The target was a putative quinol monooxygenase from Marinomonas.

Target sequence: MFAAKEVFKERDIEIGSGSDGTASAGLPSQFDKGYFITAELRITDPNRVEETKARFKELCAITREEAGCTLFELHEFEEEPTKLMLWERFDSEEAFHFHHNAPYTIALKDKGLTEIVSIHQSDMV

Starting nanobody sequence: DVQLVESGGGLVQAGGSLRLSCAASGFTFSKYQMYWGRQAPGKGREWVSGINPSGSLTAYASSVKGRFTISRDNAKNTLYLQMNNLKPEDTALYYCVKFEYDNSDDLYFSSGTQYWGQGTQVTVSS

This is the structural model for those sequences.
């Protein structure tokens, strides 16, 4: 378990998004800086693995519809049935906070179905 | 005291439109993430749409995406929901919701307090 501090690195809001413009076909941004989060979760009750996955799958579906979310995927591990990995990318720190302050996100956290093993914020090179 | 007063509900035929408003007072409206929720007859409450403090980020339940548009006017302390192409399953009591999370924990363990208005009734006839 990490010490509870600095789950997230402080970072300025990115400016210069391609709003309203077509996505540049085949042209990755030179500064593809998103607010990228990788979270390892442990399902707290082995008897609730399938319920837990189903509820997080619903969260993923809702979250992908948020305007600032570009990746939100839940991955499982065949040999570790209580281990989950959540892959998240938001366009900005503001978009990350929008998601994590949402009532559907907090309601799921309040159920206590998982605990956080590790969380990392990273930048794309 | 937080006050949220919804208006703009009514009876409308399927395919019609309504615009809901929520007059907010008792807090600094522009600092808070706001939501619309609803409760259909005999069912539990469900979220409908949310918007961040500046209005630049929005989210919608899949059942309303593309038909409903959330917006806010921070100068008037007012939250809006434009509802187009209404369907009978949209019939519900619609609530303005202020959500305030408790920063005492890590962000992933946060909990929140919800403030709900009294609601405005939307009835969609087939």
């Amino acid at each position: 378990m990490f010490a509870a501090k600095e789950v997230f690195k402080e970072r300025d809001i990115e400016i210069g998004s391609g709003s309203d413009g077509t996505a540049s076909a085949g042209l990755p941004s030179q500064f593809d800086k998103g607010y990228f989060i990788t979270a390892e979760l442990r399902i707290t009750d082995p008897n609730r693995v399938e319920e837990t996955k189903a509820r997080f799958k619903e969260l993923c579906a809702i979250t992908r519809e948020e305007a600032g979310c570009t990746l939100f995927e839940l991955h499982e591990f065949e040999e570790e049935p209580t281990k989950l990995m959540l892959w998240e990318r938001f366009d900005s720190e503001e978009a990350f906070h929008f998601h994590h302050n949402a009532p559907y996100t907090i309601a799921l956290k309040d159920k206590g179905l998982t605990e956080i093993v590790s969380i990392h914020q990273s930048d794309m090179v | 005291d937080v006050q949220l007063v919804e208006s703009g509900g009514g009876l409308v035929q399927a395919g019609g439109s309504l615009r809901l408003s929520c007059a907010a007072s008792g807090f600094t409206f522009s600092k808070y993430q706001m939501y619309w929720g609803r409760q259909a007859p005999g069912k539990g409450r469900e979220w409908v749409s949310g918007i961040n403090p500046s209005g630049s980020l929005t989210a919608y339940a899949s059942s309303v995406k593309g038909r409903f548009t959330i917006s806010r006017d921070n100068a008037k302390n007012t939250l809006y929901l434009q509802m187009n192409n209404l369907k009978p399953e949209d019939t519900a009591l619609y609530y303005c919701v202020k959500f305030e999370y408790d920063n005492s924990d890590d962000l992933y363990f946060s909990s929140g307090t919800q403030y709900w208005g009294q609601g405005t009734q939307v009835t969609v006839s087939s």

All structures and effects described here were predicted by computer and judged at the binding interface, not measured.

## Mutant 1: F99→M

The binder's F99, in CDR3, rested against target N101, P103 and I106. Changing it to methionine was predicted to boost binding, and this mutant became the working design.

M99 kept only the P103 contact, but the binder shifted: its S56 gained a hydrogen bond to target E94, and its L57 reached target A67. The slimmer side chain may have let CDR2 settle more closely.

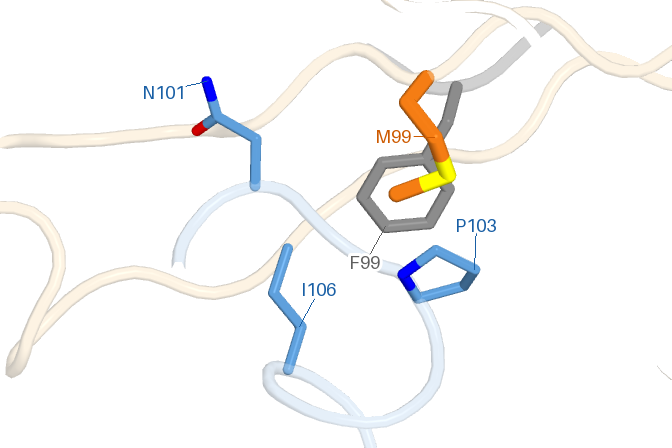
F99→M beside target N101, P103 and I106, with the old side chain gray, the new one orange and target residues blue. Dashes in these pictures mark polar contacts in a single prediction; some don't hold up in repeat predictions, and the text doesn't count them.

## Mutant 2: L57→W and T58→V

In CDR2, L57 lay against target A67, E94, A95 and F98, while T58 shared a backbone hydrogen bond with A67. Together the changes were expected to reduce affinity sharply, and were dropped.

No reliable pose emerged. Tryptophan may have been too large for the leucine's site, though the valine could also have contributed.

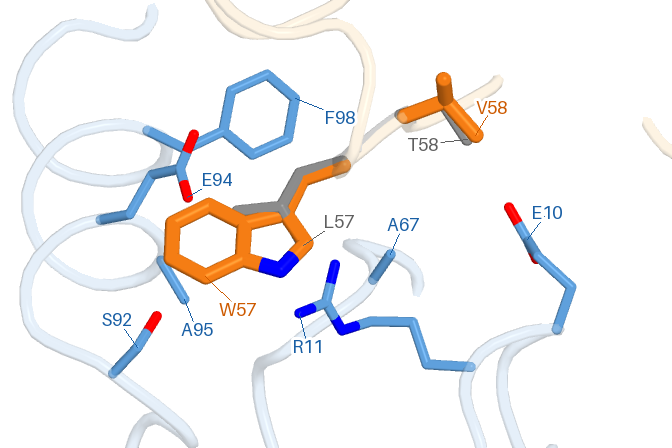
L57→W and T58→V overlaid on the earlier pose, near target A67, E94, A95 and F98.

## Mutant 3: A59→R and F109→W

A59 in CDR2 touched target E66 and F98, and F109 in CDR3 touched target I116. This pair was predicted to boost binding greatly and was carried forward.

In a shifted pose, R59 kept alanine's contacts and added packing and a salt bridge with target E65. Binder S62 gained a backbone hydrogen bond to E65, while binder K65 lost its salt bridge there. W109 only grazed target H100, which binder Y108 no longer packed against. Arginine's reach into an acidic patch is a plausible explanation, but neither change was tested alone.

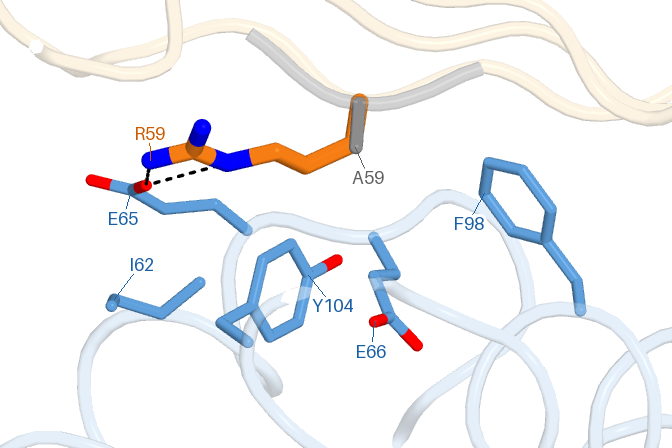
A59→R among target I62, E65, E66, F98 and Y104.

## Mutant 4: R59→Y and L107→G

R59 contacted target E65, E66 and F98, while L107 in CDR3 lay against target I37, F96, I119 and Q121. Replacing both was expected to enhance affinity, giving a new working design.

Y59 retained arginine's packing partners and added target I62 and Y104, and binder K65 recovered its salt bridge to E65. G107 made no lasting contact, but binder W109 now leaned on target K109. The aromatic ring probably suited the partly hydrophobic patch, and glycine may have relaxed CDR3; their contributions could not be separated.

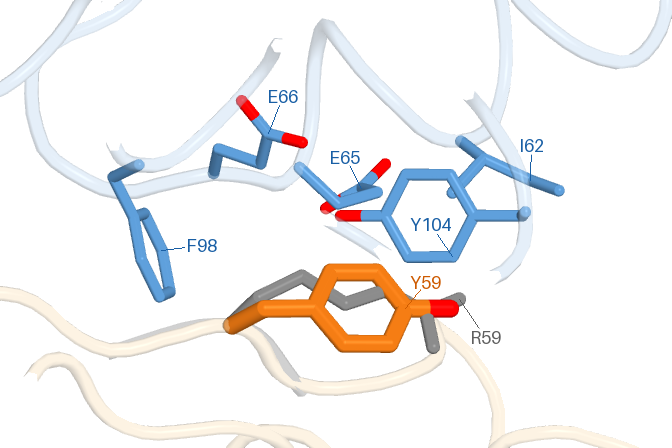
R59→Y among target I62, E65, E66, F98 and Y104.

## Mutant 5: S110→D

S110 in CDR3 hydrogen-bonded to target N101, touched I106 and made a backbone hydrogen bond with K109. Aspartate was predicted to diminish binding, so serine stayed.

The new residue only brushed target N101 and K109. Binder G107 gained a backbone hydrogen bond to K109, but binder M99 and W109 lost their packing on target I106 and K109, respectively. A carboxylate, unable to donate a hydrogen bond, likely made a poor substitute for the hydroxyl.

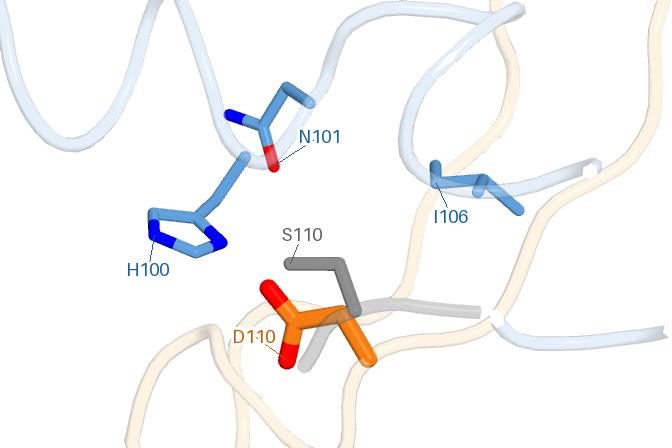
Binder S110→D near target H100, N101 and I106.

## Mutant 6: Y35→P and G112→L

Y35 in CDR1 sat against target A102 and P103, and G112 in CDR3 skimmed target I106. The changes were expected to reduce affinity severely and were not kept.

Neither new residue held a contact. The binder moved, separating its W47, S56 and L57 from target Y104, E94 and A67, respectively. Proline may have distorted the supporting strand, although leucine could share the blame.

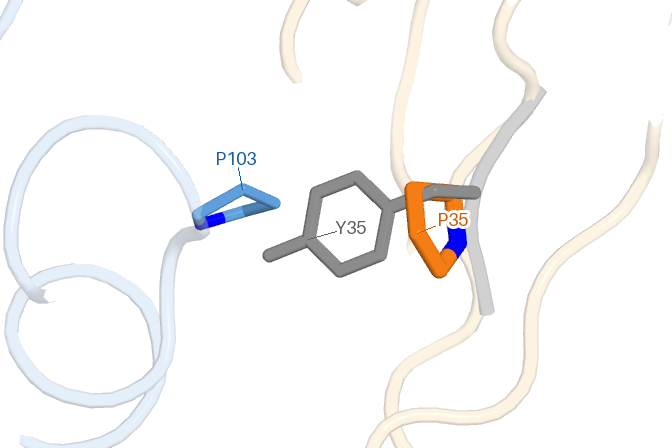
Y35→P near target P103, with the old binder overlaid on the new pose.

## Mutant 7: G50→E

G50 in CDR2 made only glancing contact with target F98. Glutamate here was predicted to diminish binding greatly, leaving the working design unchanged.

The mutant could not be placed with confidence. A likely reading is that glycine left room for the target's helix, where a long, charged side chain would not fit.

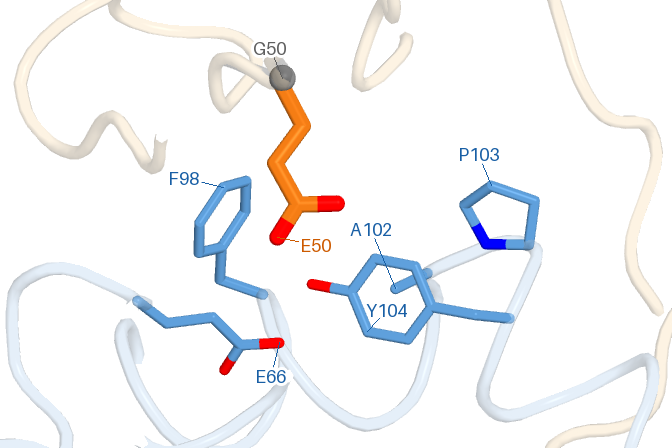
G50→E overlaid on the earlier pose, near target E66, F98 and Y104.

## Mutant 8: Y35→S and G50→R

These changes replaced the binder's ring against target A102 and P103 and its glycine beside target F98. They were expected to reduce affinity steeply and were discarded.

Again there was no dependable pose. With both charges faring badly at position 50, crowding seemed the likelier problem, though losing Y35 could have mattered too.

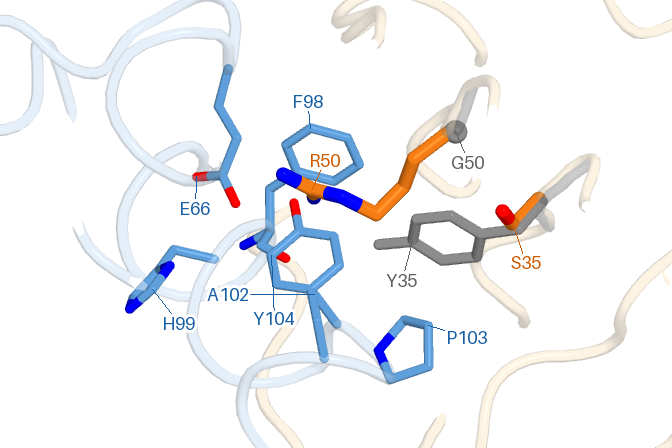
Y35→S and G50→R overlaid on the earlier pose, near target F98, A102, P103 and Y104.

## Mutant 9: Q33→W and T58→K

Q33 in CDR1 touched target F98 and N101 and hydrogen-bonded to the F98 backbone; binder T58 paired its backbone with target A67. Predicted to diminish binding heavily, this pair was also set aside.

The complex was too uncertain to assign contacts. Tryptophan might have crowded a polar site, but lysine's role remained unresolved.

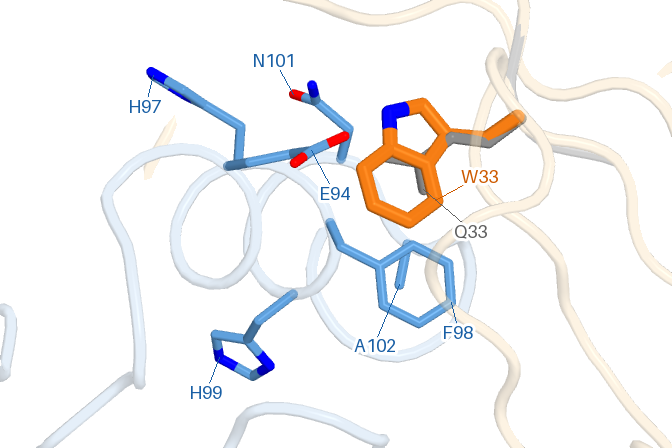
Q33→W overlaid on the earlier pose, near target H97, F98 and N101.

## Mutant 10: Y101→H

The binder's Y101, in CDR3, rested on target N101. Histidine was expected to reduce affinity, and tyrosine was retained.

H101 scarcely reached N101. Binder N103 gained a hydrogen bond there, but binder M99 lost target I106 and binder Q114 lost target P103. The smaller ring probably supported the loop less well.

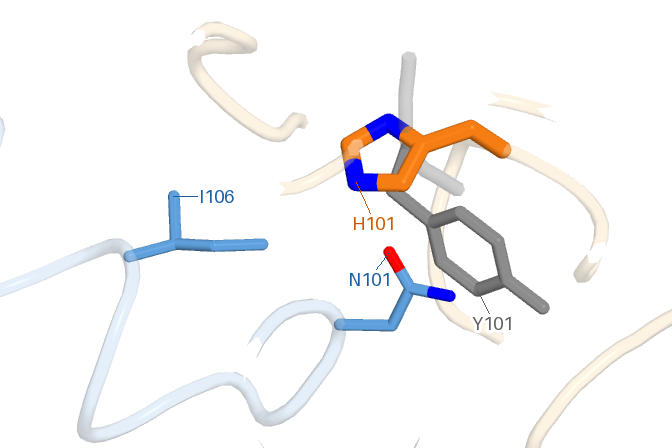
Binder Y101→H beside target N101 and I106.

## Mutant 11: S56→I and Y108→K

S56 in CDR2 hydrogen-bonded to target E94. Y108 in CDR3 nestled among target I37, A39, E88, H100 and I119, with a hydrogen bond to E88. The double change was predicted to diminish binding and was rejected.

Neither replacement kept a stable contact, and binder M99 and Q114 lost the same packing as before. Isoleucine lacked serine's hydroxyl, and lysine apparently could not replace a ring in a largely hydrophobic pocket, even with E88 available.

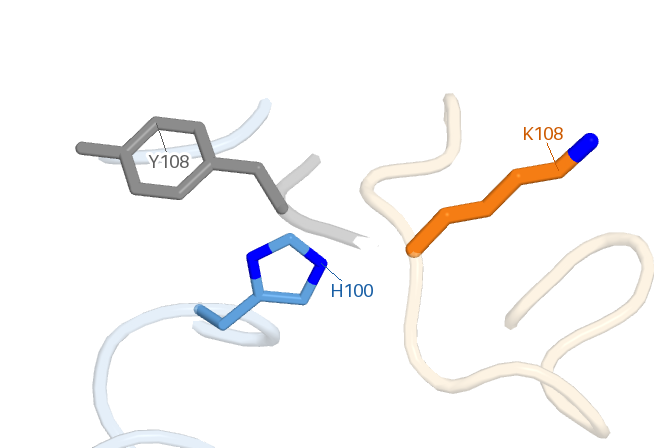
Y108→K near target H100, with the old binder overlaid on the new pose.

## Mutant 12: N52→L

N52 in CDR2 hydrogen-bonded to target E94 and lay against F98. Leucine was expected to reduce affinity markedly, so asparagine stayed.

L52 still touched both residues but could not make the hydrogen bond. Binder S54 also lost its bond to E94, and binder L57 and M99 came off target F98 and I106. Since the side chains are similar in size, the polar network was probably what mattered.

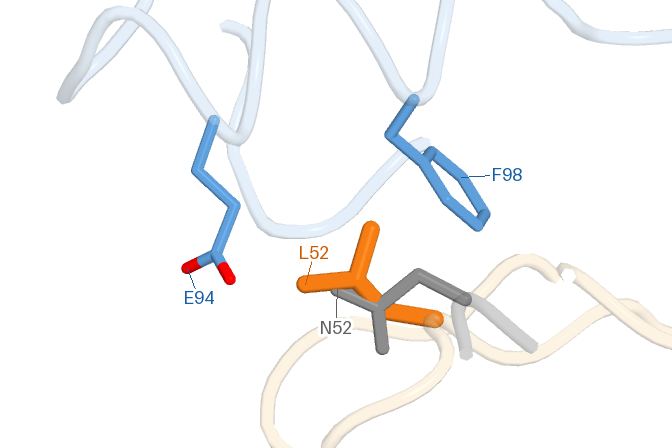
N52→L beside target E94 and F98.

## Mutant 13: N52→G and Y108→F

Both binder residues combined packing with a hydrogen bond, N52 to target E94 and Y108 to target E88. This mutant was predicted to diminish binding greatly and went no further.

G52 merely grazed target F98, and F108 kept only target I119. Binder W109 gained a backbone hydrogen bond to target K109, while binder L57 and M99 lost some packing. Removing both polar anchors may have loosened both loops.

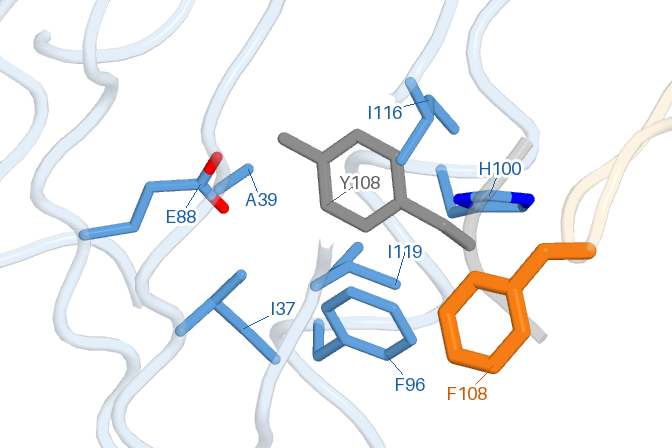
Y108→F among target I37, A39, E88, H100 and I119.

## Mutant 14: Y108→N and G112→Q

Binder Y108 filled the pocket around target E88, and binder G112 lay just within reach of target I106. Changing both was expected to reduce affinity substantially, and the working design stood.

Neither new side chain engaged the target consistently, and binder M99 and Q114 lost packing. Asparagine was probably too short for the pocket, while glutamine may have disturbed the loop.

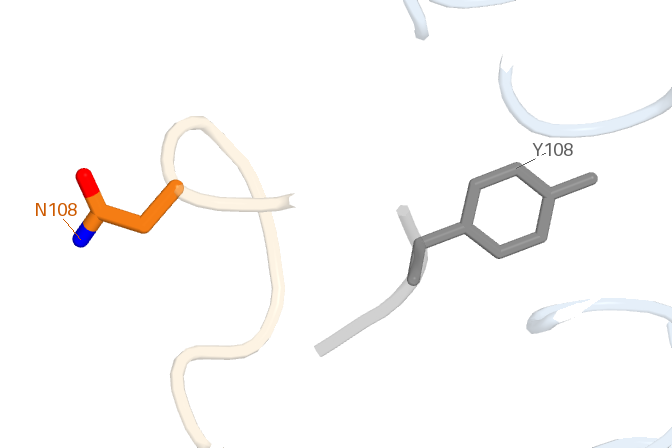
Y108→N with the old binder overlaid on the new pose and no target residue near enough to draw.

## Mutant 15: Y101→S and G107→N

In CDR3, Y101 leaned on target N101, whereas G107 had no regular partner. The changes were predicted to diminish binding and were not adopted.

S101 hardly touched N101, and N107 found no partner. As with histidine, binder N103 bonded to target N101 while binder M99 and Q114 lost packing. The resemblance suggested that losing tyrosine contributed.

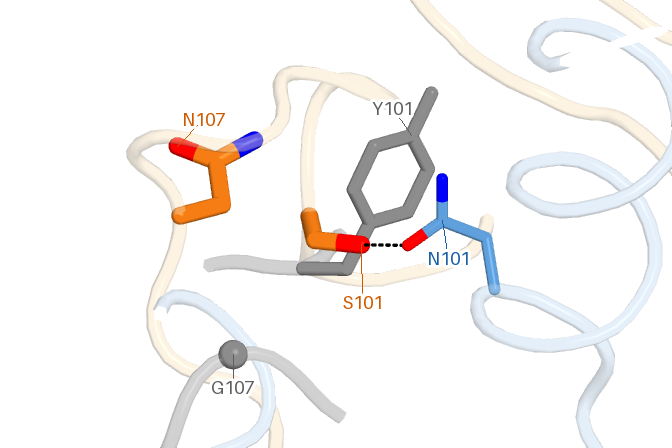
Y101→S and G107→N near target N101, with the old binder overlaid on the new pose.

## Mutant 16: S110→G and G112→P

Binder S110 engaged target N101, I106 and K109, and binder G112 lightly touched I106. This combination was expected to reduce affinity strongly and was dropped.

P112 did rest on target I106, but G110 only skimmed target I106 and D110, and binder M99 and Q114 lost packing. The new contact seemingly could not offset the missing hydrogen bonds or an altered backbone.

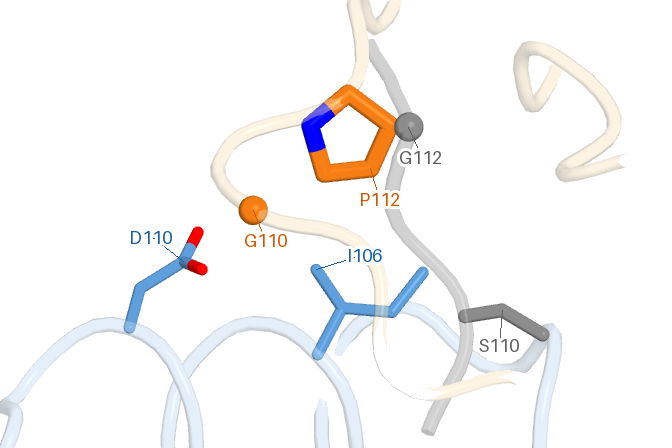
S110→G and G112→P near target I106 and D110, with the old binder overlaid on the new pose.

## Mutant 17: S111→D and G112→D

In CDR3, S111 brushed target I106 and K109, and G112 brushed I106. Two aspartates were predicted to diminish binding, and neither was kept.

D111 sat near target D110, D112 had no lasting contact, and binder M99 and Q114 again lost packing. Repulsion between like charges likely contributed, as might the loss of glycine's flexibility.

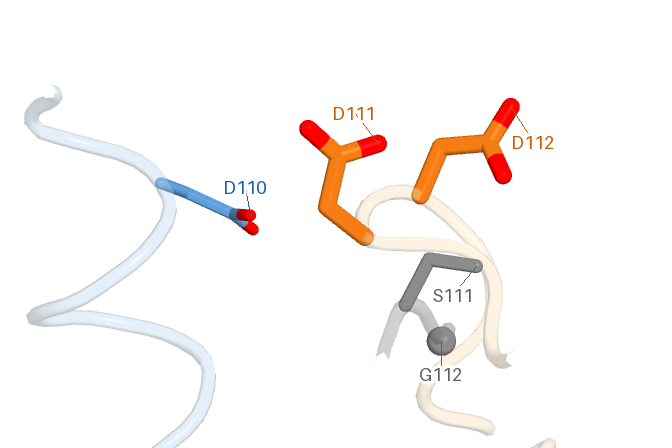
S111→D and G112→D near target D110, with the old binder overlaid on the new pose.

## What the predictions favored

The best design was mutant 4, carrying F99→M, A59→Y, L107→G and F109→W relative to the start. Together these were expected to enhance affinity greatly, and the interface was modelled with confidence.

Final sequence: DVQLVESGGGLVQAGGSLRLSCAASGFTFSKYQMYWGRQAPGKGREWVSGINPSGSLTYYASSVKGRFTISRDNAKNTLYLQMNNLKPEDTALYYCVKMEYDNSDDGYWSSGTQYWGQGTQVTVSS

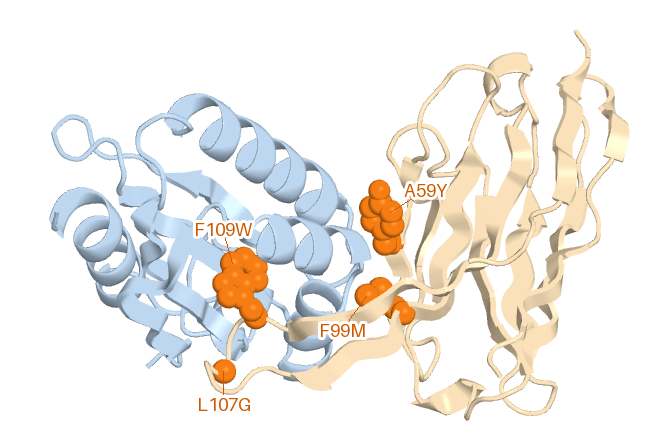
The whole final complex, with the target pale blue, the binder pale orange and side chains that differ from the start as orange spheres.

The predictions favored a binder that wrapped the helical surface from target E94 to K109. Binder Q33, L57 and Y59 surrounded target F98, with the tyrosine extending to target I62 and Y104. Binder Y35, W47, M99 and Q114 covered target P103. Small polar side chains at binder 52, 54 and 56 bonded to target E94, while the binder's T58 backbone and K65 held target A67 and E65.

In CDR3, the favored residues were a flexible methionine at 99, tyrosine at 101, serine at 110, and a tyrosine at 108 offering both a ring for the pocket and a hydroxyl for target E88. Binder W109 ended up against target F56, T105, K109 and I116, though its benefit was never isolated.

The predictions argued against long, charged side chains at binder 50, removing hydrogen-bond partners of target E94 or E88, and placing aspartates at binder 110–112. Replacing binder Y35, T58 or G112 also fared poorly each time, but always alongside another change, so those warnings are less certain.